# Antibody Fv design against a Meloidogyne No apical meristem-associated C-terminal domain-containing protein

Target sequence: MEKALDHKLRNLKKRQQRLLQLKADNDSGEIKLDSKQIEALSKLDEIKLQIDSIEELQKLNVKQFKDYKKEMKAYERQRNKMDVGGS

Starting Fv, numbered sequentially along each chain: VH: EVQLVQSGAEVKKPGESLKISCRGSGYDFTKRTIGWVRQMPGKGLEWMGIIYPEDSDTRYSPSFQGQVTISADKSINTAYLQWSSLKASDTAMYYCARIIILSEDGGFALAYWGQGTLVTVSS VL: DIQMTQSPSSLSASVGDRVTITCRASQSISNYLNWYQQKPGKTPKLLIYAASSLKSGVPSRFSGSGSGTDFTLTISSLQPEDFATYYCQQTLDDDLSSFGQGTKVEIK

Predicted complex (target, then binder):
């Protein structure tokens, strides 16, 4: 799950980066874009929404895993006290 | 006018470190990918890798991964190519080039080239 | 890992000749292929991008064709300033971009 989300995020960010460069060339007037390139620029908003959605899922997963680690660490500390005290 | 100005020729010995530079002007440097190309004496062109200076997103051709470091300082509109320990086989002309993106999924062209930096590594 | 094979490695031609250089990719690269010209001691110069699009300022005697795996650069009437080495480049993926080995065009 986490590795699949990382791959999608990396791919989406690379597409966004490419489109931002194409947009910069169009906005500066250095390069005249054809109709396919102009159509591709219209996808910037959609790509940003997809990136934001994946990043929110990653935040949720990290928080849930972090909370689990805290609980396991507390359990291990309590167990270590019982082992040392019983010995 | 778009320009890429590279640092001067270098003569080095094996084992020495080196950092060569490529300064871009006449455009928004941080928002365009810079690529690096090697040409060994009498040989063809070899793709080395790229950097997007805005976020330092850096990618290497597999044969150069771990052999060289590509970096950028966007505060001075400069990209770098760096070796920690030069070898005689690093003797070559090194070009930087500004990439022009052709589509969202792939395709680019090297439309603007620096003048090249000759690196000579000999004992 | 996409290999680009140029043919021929070198050729001799006269002013006015029609010159054809080919480039073959080891797998399909759609139209993501560029052609560059490099004269001795000079930086490379982009001639053609996206297989067939002529860069602004490049003479119309240069043309490109092909798609998929087989591509051709044509010079319709060779001029003295066209004696150089020509390289193709596939640009399907930035990380794995590669050049052909080059074709040297010499005066006969």
């Amino acid at each position: 799950m986490e590795k699949a989300l990382d791959h999608k995020l990396r791919n989406l960010k690379k597409r966004q980066q490419r489109l931002l460069q194409l947009k910069a060339d169009n906005d500066s007037g250095e390069i005249k874009l054809d109709s396919k390139q102009i159509e591709a620029l219209s996808k910037l908003d959609e790509i940003k929404l997809q990136i934001d959605s994946i990043e929110e899922l990653q935040k949720l997963n990290v928080k849930q895993f972090k909370d689990y680690k805290k609980e396991m660490k507390a359990y291990e500390r309590q167990r270590n006290k019982m082992d040392v005290g019983g010995s | 006018e778009v320009q890429l100005v590279q640092s001067g020729a270098e003569v080095k010995k094996p084992g020495e470190s080196l950092k060569i530079s490529c300064r871009g002007s006449g455009y928004d440097f941080t928002k365009r990918t810079i690529g690096w190309v090697r040409q060994m004496p009498g040989k063809g062109l070899e793709w080395m890798g790229i950097i997007y200076p805005e976020d330092s997103d850096t990618r290497y051709s597999p044969s150069f991964q771990g052999q060289v470091t590509i970096s950028a300082d966007k505060s001075i509109n400069t990209a770098y190519l760096q070796w920690s320990s030069l070898k005689a086989s690093d003797t070559a002309m090194y070009y930087c080039a500004r990439i022009i993106i052709l589509s969202e999924d792939g395709g680019f062209a090297l439309a603007y080239w620096g003048q090249g930096t000759l690196v000579t590594v000999s004992s | 890992d996409i290999q680009m094979t140029q043919s021929p490695s070198s050729l001799s031609a006269s002013v006015g000749d029609r010159v054809t250089i080919t480039c073959r990719a080891s797998q399909s690269i759609s139209n993501y292929l560029n052609w560059y010209q490099q004269k001795p001691g000079k930086t490379p110069k982009l001639l053609i991008y996206a297989a067939s699009s002529l860069k602004s300022g490049v003479p119309s005697r240069f043309s490109g064709s092909g798609s998929g795996t087989d591509f051709t650069l044509t010079i319709s009437s060779l001029q003295p300033e066209d004696f150089a080495t020509y390289y193709c480049q596939q640009t399907l993926d930035d990380d794995l971009s590669s050049f052909g080995q080059g074709t040297k065009v010499e005066i006969k």

All structures and binding outcomes here are computed predictions, and none has been tested by experiment.

## Round 1: heavy I99V and D105Y

Swapping heavy I99V and D105Y together, both in CDR-H3, is predicted to strengthen binding. Position 99 has no stable target contact with either side chain. Heavy D105 forms a salt bridge with target R15, whereas Y105 hydrogen-bonds to that arginine and packs against it. An aromatic ring offers arginine a broad surface, which may repay the lost charge pair, though neither swap is tested alone.

Elsewhere, target K14 trades light D94 for heavy D57 as its salt-bridge partner, and light D95 pairs with target R18. Target E30 loses its bridge to heavy R32 but gains packing from heavy Y112. Both swaps enter the current lead.

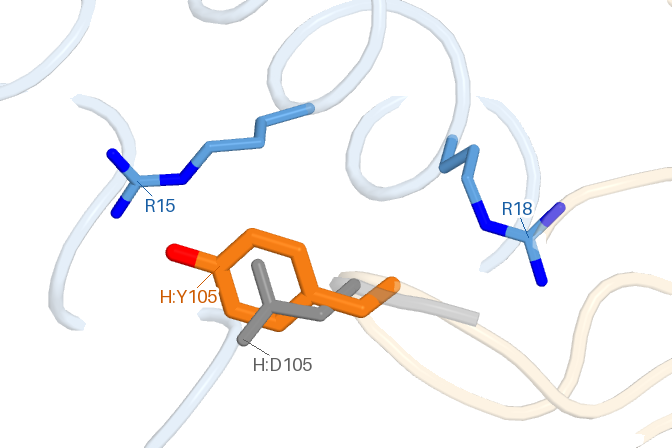
Heavy D105Y beside target R15 and R18, with the old side chain in gray, the new one in orange and target residues in blue. Here and below, any dashes link polar atoms that lie close in one sampled model; the discussion ignores those that don't recur across predictions.

## Round 2: heavy R59D and Y112I

Heavy R59D in CDR-H2, with heavy Y112I in CDR-H3, is expected to reduce affinity. D59 makes a salt bridge to target K14 where R59 has no lasting contact. However, the Y112 hydrogen bond and packing against target E30 give way to a glancing touch from isoleucine, which has neither the hydroxyl nor the reach. Light D95 also lets go of target R18. These losses plausibly outweigh the new bridge, and the pair is dropped.

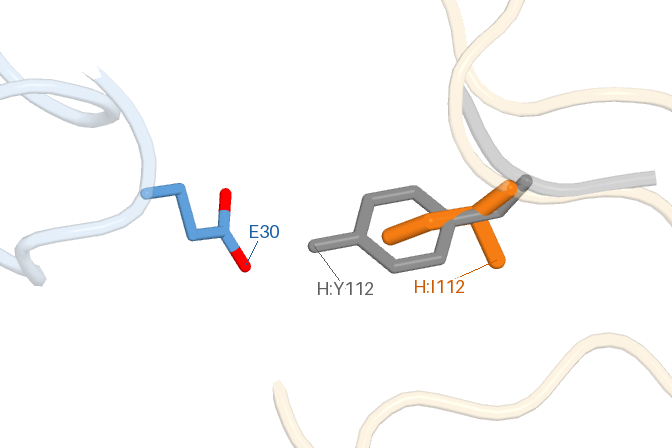
Heavy Y112I shown with target E30.

## Round 3: heavy G107D and light D94L

The combination of heavy G107D in CDR-H3 and light D94L in CDR-L3 is predicted to be neutral. The G107 backbone hydrogen-bonds to target R18 and light D94 only brushes it, while neither replacement holds a contact. Hydrogen bonds from heavy D57, S103 and Y105 to target Q17, R18 and R15, respectively, also disappear. The contacts do not explain why this costs so little. The current lead stands.

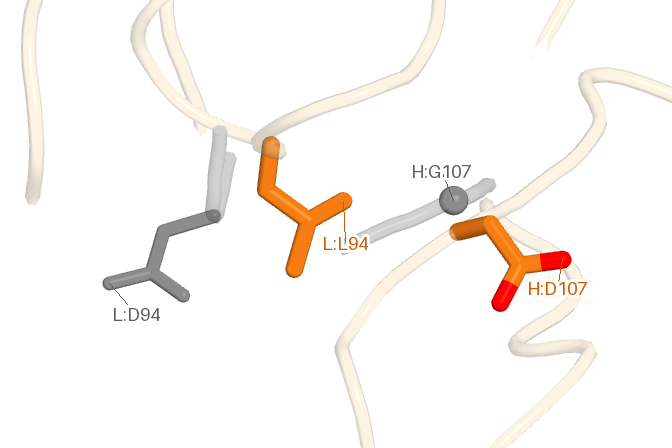
Light D94L and heavy G107D, with the old binder overlaid on the new pose and no target residue near enough to draw.

## Round 4: heavy S103G and light S53T

With heavy S103G in CDR-H3 and light S53T in CDR-L2, the Fv is predicted to bind better. Heavy 103 makes a backbone hydrogen bond to target R18 both before and after, and light 53 stays out of steady contact, so the contacts offer no explanation. Glycine allows backbone angles that serine disfavors and may let the loop settle more comfortably. Both swaps are carried forward.

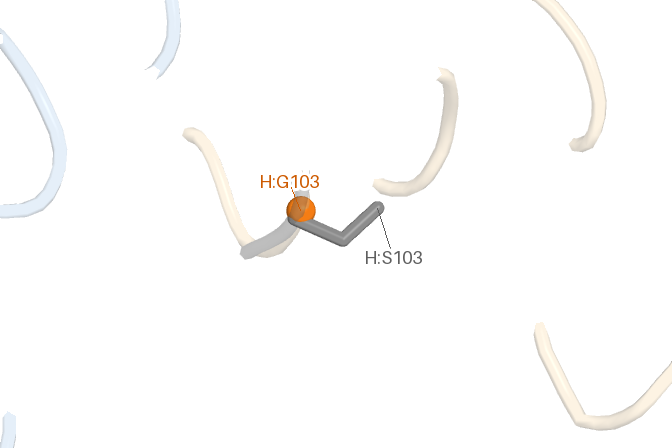
Heavy S103G, with no target residue close enough to show.

## Round 5: heavy I50V and R98N

Pairing heavy I50V in CDR-H2 with heavy R98N in CDR-H3 is predicted to be deleterious. I50 only grazes target K14, and the smaller valine loses that touch. R98 forms salt bridges with target D25 and E30, and the short, uncharged asparagine engages neither. Leaving this acidic patch without R98 is the likelier cost. Neither swap is kept.

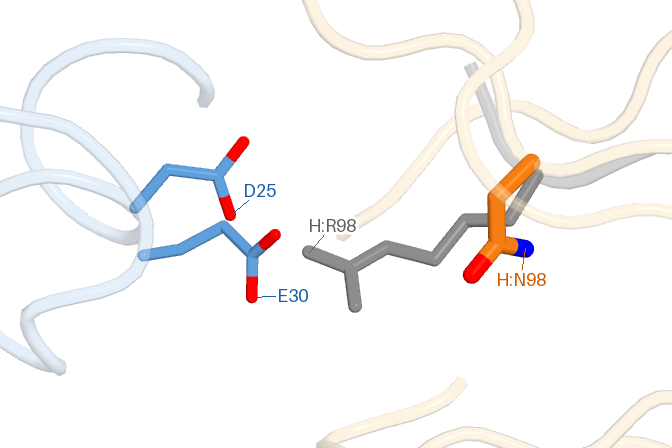
Heavy R98N next to target D25 and E30.

## Round 6: heavy Y52F

Heavy Y52F, in CDR-H2, is expected to leave affinity about the same. Phenylalanine packs against target Q17 and Q21 just as tyrosine does, suggesting that the ring does the work and the hydroxyl adds little. The current lead keeps Y52.

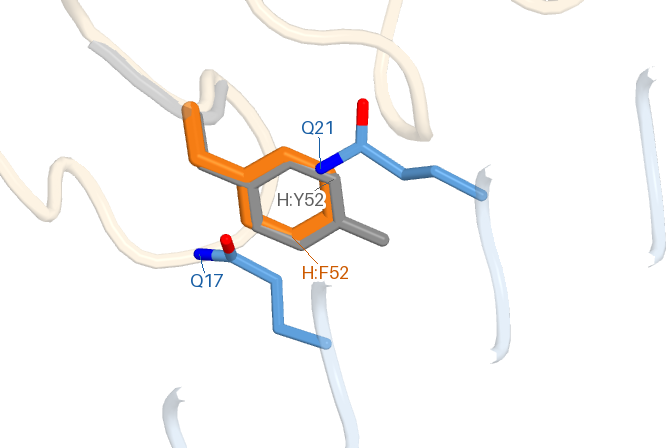
Heavy Y52F against target Q17 and Q21.

## Round 7: heavy R98W and G106A

Two CDR-H3 swaps, heavy R98W and G106A, are together predicted to weaken binding. Tryptophan gives up the salt bridges to target D25 and E30 and makes only marginal contact with D25. A106 preserves the glycine's backbone hydrogen bond to target R18.

Neighboring loops adjust too. Heavy Y52 moves from target Q21 toward K14 and R18, heavy T33 loses its backbone bond to Q21, and heavy E54 replaces D57 at target Q17. Bulk appears to be a poor substitute for charge at position 98, although the alanine may contribute. Both swaps are discarded.

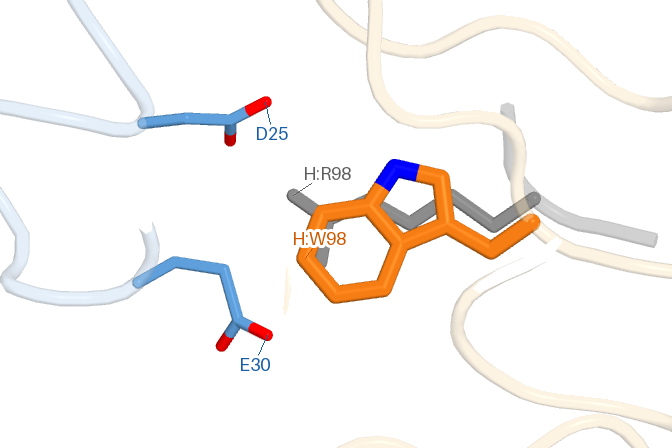
Heavy R98W with target D25 and E30.

## Round 8: heavy R98K and light D94W

The design carrying heavy R98K and light D94W is predicted to bind worse. Lysine retains the salt bridges to target D25 and E30. Light D94, which in the current lead forms a salt bridge with target R18, becomes a tryptophan that scarcely reaches it.

New packing appears at target L22, I31 and A40, but hydrogen bonds from heavy D57 to target Q17 and heavy Y112 to target E30 are lost. The cost could lie in the missing light-chain acid, or in lysine matching the acidic patch less well than arginine's broad guanidinium group. The current lead is unchanged.

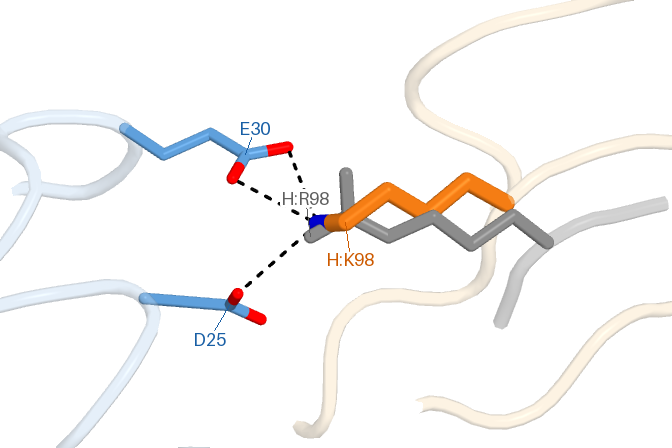
Heavy R98K alongside target D25 and E30.

## Round 9: heavy I101L and G107L

Heavy I101L with G107L, both in CDR-H3, is expected to reduce affinity sharply. L101 packs on target R18 and Q21 as isoleucine does. L107 loses the glycine's backbone hydrogen bond to R18, heavy G106 loses its own, and heavy D57 releases target Q17.

Since G107D is tolerated in round 3, removing this glycine is not a sufficient explanation. A bulky hydrophobic side chain may distort the loop around R18, or the altered branching at 101 may matter. The pair is set aside.

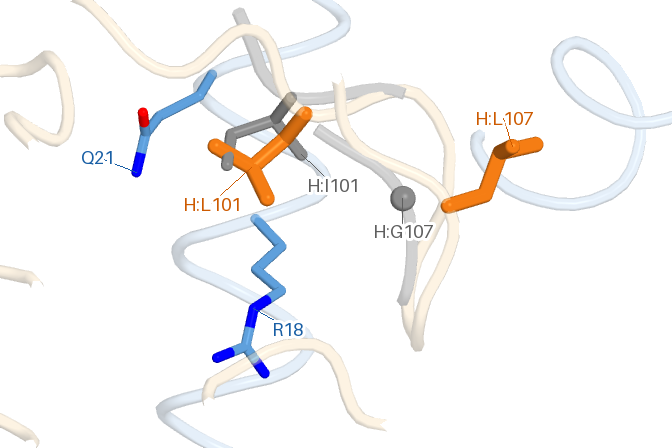
Heavy I101L and G107L near target R18 and Q21.

## Round 10: heavy I100F

On its own, heavy I100F in CDR-H3 is predicted to be beneficial. Isoleucine packs only on target I31, while phenylalanine covers D25 and E30 as well, and heavy R32 gains packing on D25. The larger ring probably fills space beside the acidic patch while leaving its salt bridges intact. The hydrogen bond from heavy D57 to target Q17 is lost here too, so it seems dispensable. F100 joins the current lead.

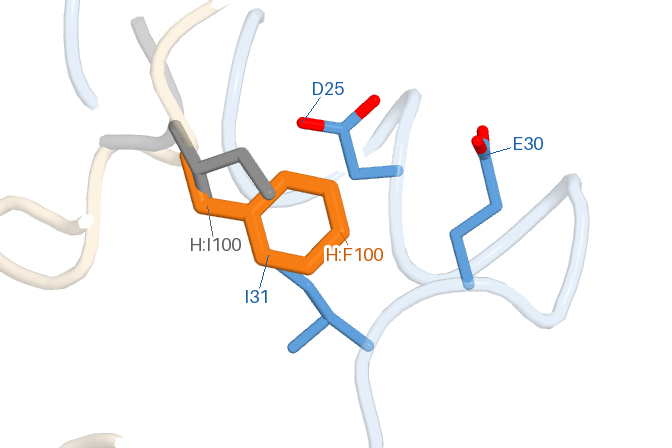
Heavy I100F among target D25, E30 and I31.

## Round 11: heavy P53V and light K55R

Heavy P53V in CDR-H2 plus light K55R in CDR-L2 is predicted to have little effect on binding. Neither position holds a target contact before or after. Nearby, heavy Y52 shifts from target Q21 to K14 and R18, heavy R32 moves its packing from target D25 to Q21, and heavy T33 loses its backbone bond to Q21. These exchanges apparently balance, and neither swap is adopted.

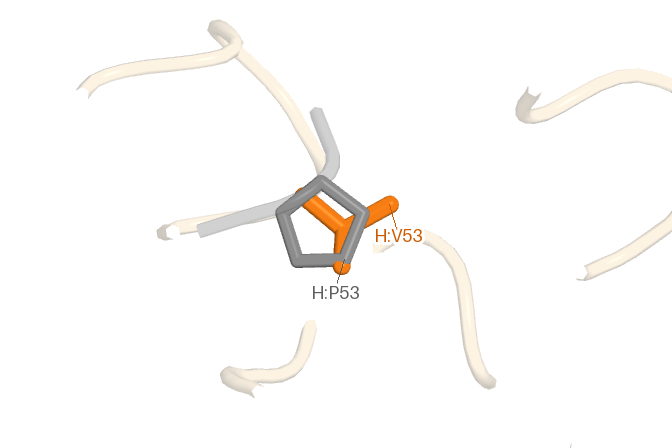
Heavy P53V, with no target residue within drawing range.

## Round 12: heavy G103S

Restoring serine in CDR-H3 with heavy G103S is predicted to weaken binding greatly. The backbone hydrogen bond to target R18 survives, but target E30 loses packing from heavy F100 and Y112, along with the Y112 hydrogen bond. New contacts from heavy R32 to target A24 and heavy D57 to target Q17 do not compensate.

This isolated reversal suggests that glycine drives the gain in round 4, perhaps by letting the loop meet R18 and E30 at once. G103 stays.

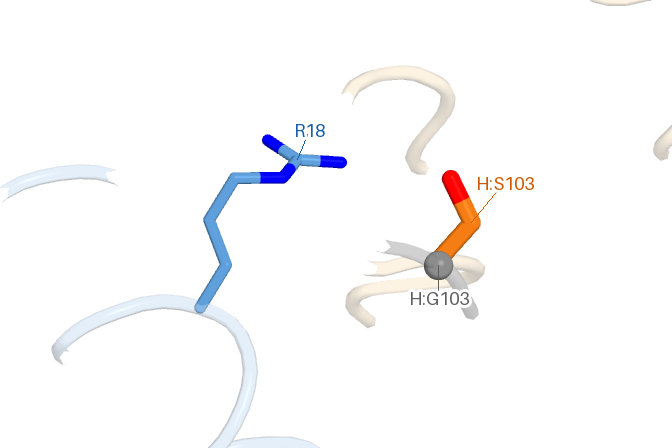
Heavy G103S beside target R18.

## Round 13: heavy Y52F

Tried again, now alongside F100, heavy Y52F is predicted to be neutral. Either ring packs on target Q17 and Q21, reinforcing the view that the hydroxyl is optional. Tyrosine remains in the current lead.

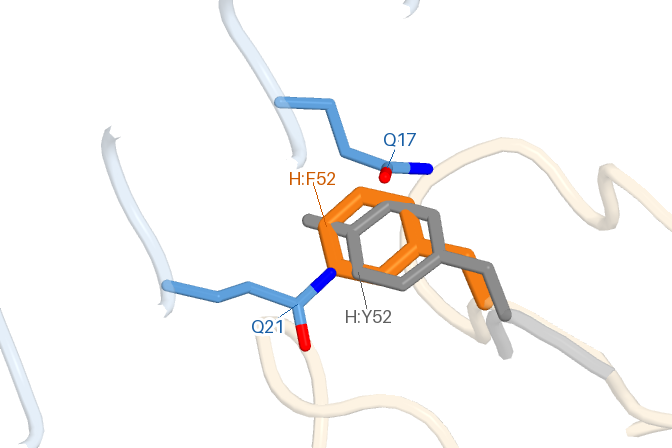
Heavy Y52F shown with target Q17 and Q21.

## Round 14: light K55R

Light K55R alone is expected to make no real difference to affinity. The swap conserves charge at a CDR-L2 position with no steady target contact in either form. Heavy R32 loses its packing on target D25, apparently at little cost. The swap is not retained.

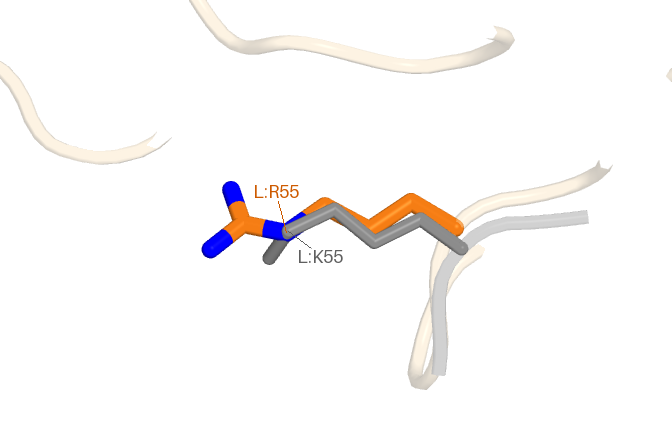
Light K55R, with no target residue near enough to appear.

## Round 15: heavy Y52F and P53V

Combining heavy Y52F and P53V in CDR-H2 yields a design predicted to bind about as well as the current lead. V53, like the proline, has no stable target contact. The ring at 52 keeps target Q17 but exchanges Q21 for K14 and R18, and heavy D55 gains a salt bridge to K14 and a hydrogen bond to Q17.

As in round 11, heavy R32 turns its packing from target D25 to Q21, and heavy T33 loses its backbone bond. Removing the proline seems to allow a different but comparable arrangement. Neither swap is taken up.

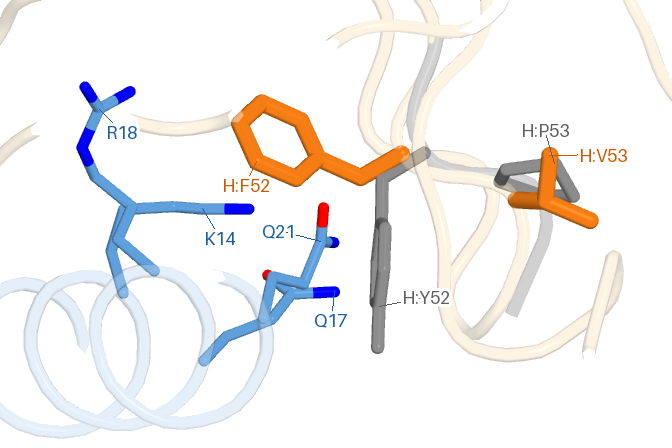
Heavy Y52F and P53V with target K14, Q17, R18 and Q21.

## The resulting design

The best design is the lead from round 10, carrying heavy I99V, I100F, S103G and D105Y plus light S53T. It is predicted to bind far better than the starting Fv, and its interface is modelled with confidence.

Final sequence: VH: EVQLVQSGAEVKKPGESLKISCRGSGYDFTKRTIGWVRQMPGKGLEWMGIIYPEDSDTRYSPSFQGQVTISADKSINTAYLQWSSLKASDTAMYYCARVFILGEYGGFALAYWGQGTLVTVSS VL: DIQMTQSPSSLSASVGDRVTITCRASQSISNYLNWYQQKPGKTPKLLIYAASTLKSGVPSRFSGSGSGTDFTLTISSLQPEDFATYYCQQTLDDDLSSFGQGTKVEIK

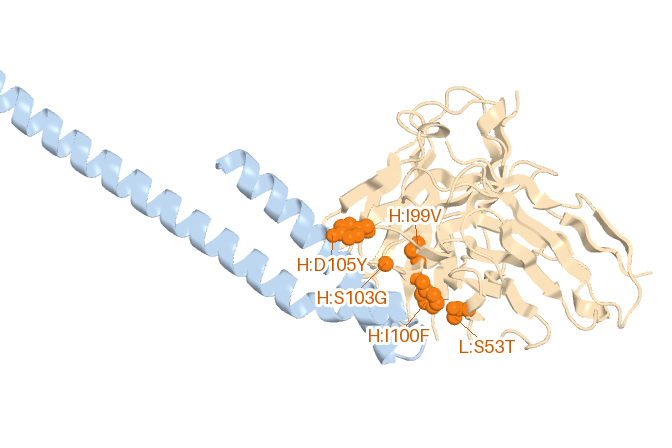
The whole final complex, with the target in pale blue, the binder in pale orange and side chains that differ from the start as orange spheres.

## What the target wants from a binder

The predictions favor a CDR-H3 that spans two oppositely charged patches. At target D25 and E30, they favor arginine at heavy 98, supported by heavy R32 at D25. An aromatic ring at heavy 100 extends the packing from target I31 onto both acids, and tyrosine at heavy 112 supplies a hydrogen bond and packing at E30.

On the basic side, target R18 takes backbone hydrogen bonds from heavy G103, E104, G106 and G107, packing from heavy I101 and a salt bridge from light D94. Glycine at heavy 103 is the best-supported preference in this stretch. Heavy E104 pairs with target R15 and K43, though it is never varied, and the favored design sets heavy Y105 against R15. Target Q17 and Q21 accept either tyrosine or phenylalanine at heavy 52, with heavy T33 hydrogen-bonding to Q21.

The predictions argue most directly against serine at heavy 103. On the evidence of paired swaps only, they also disfavor replacing heavy R98 or Y112, combining leucines at heavy 101 and 107, and putting tryptophan at light 94. Extra salt bridges to target K14 bring no clear predicted gain, nor do swaps at heavy 53 or light 55.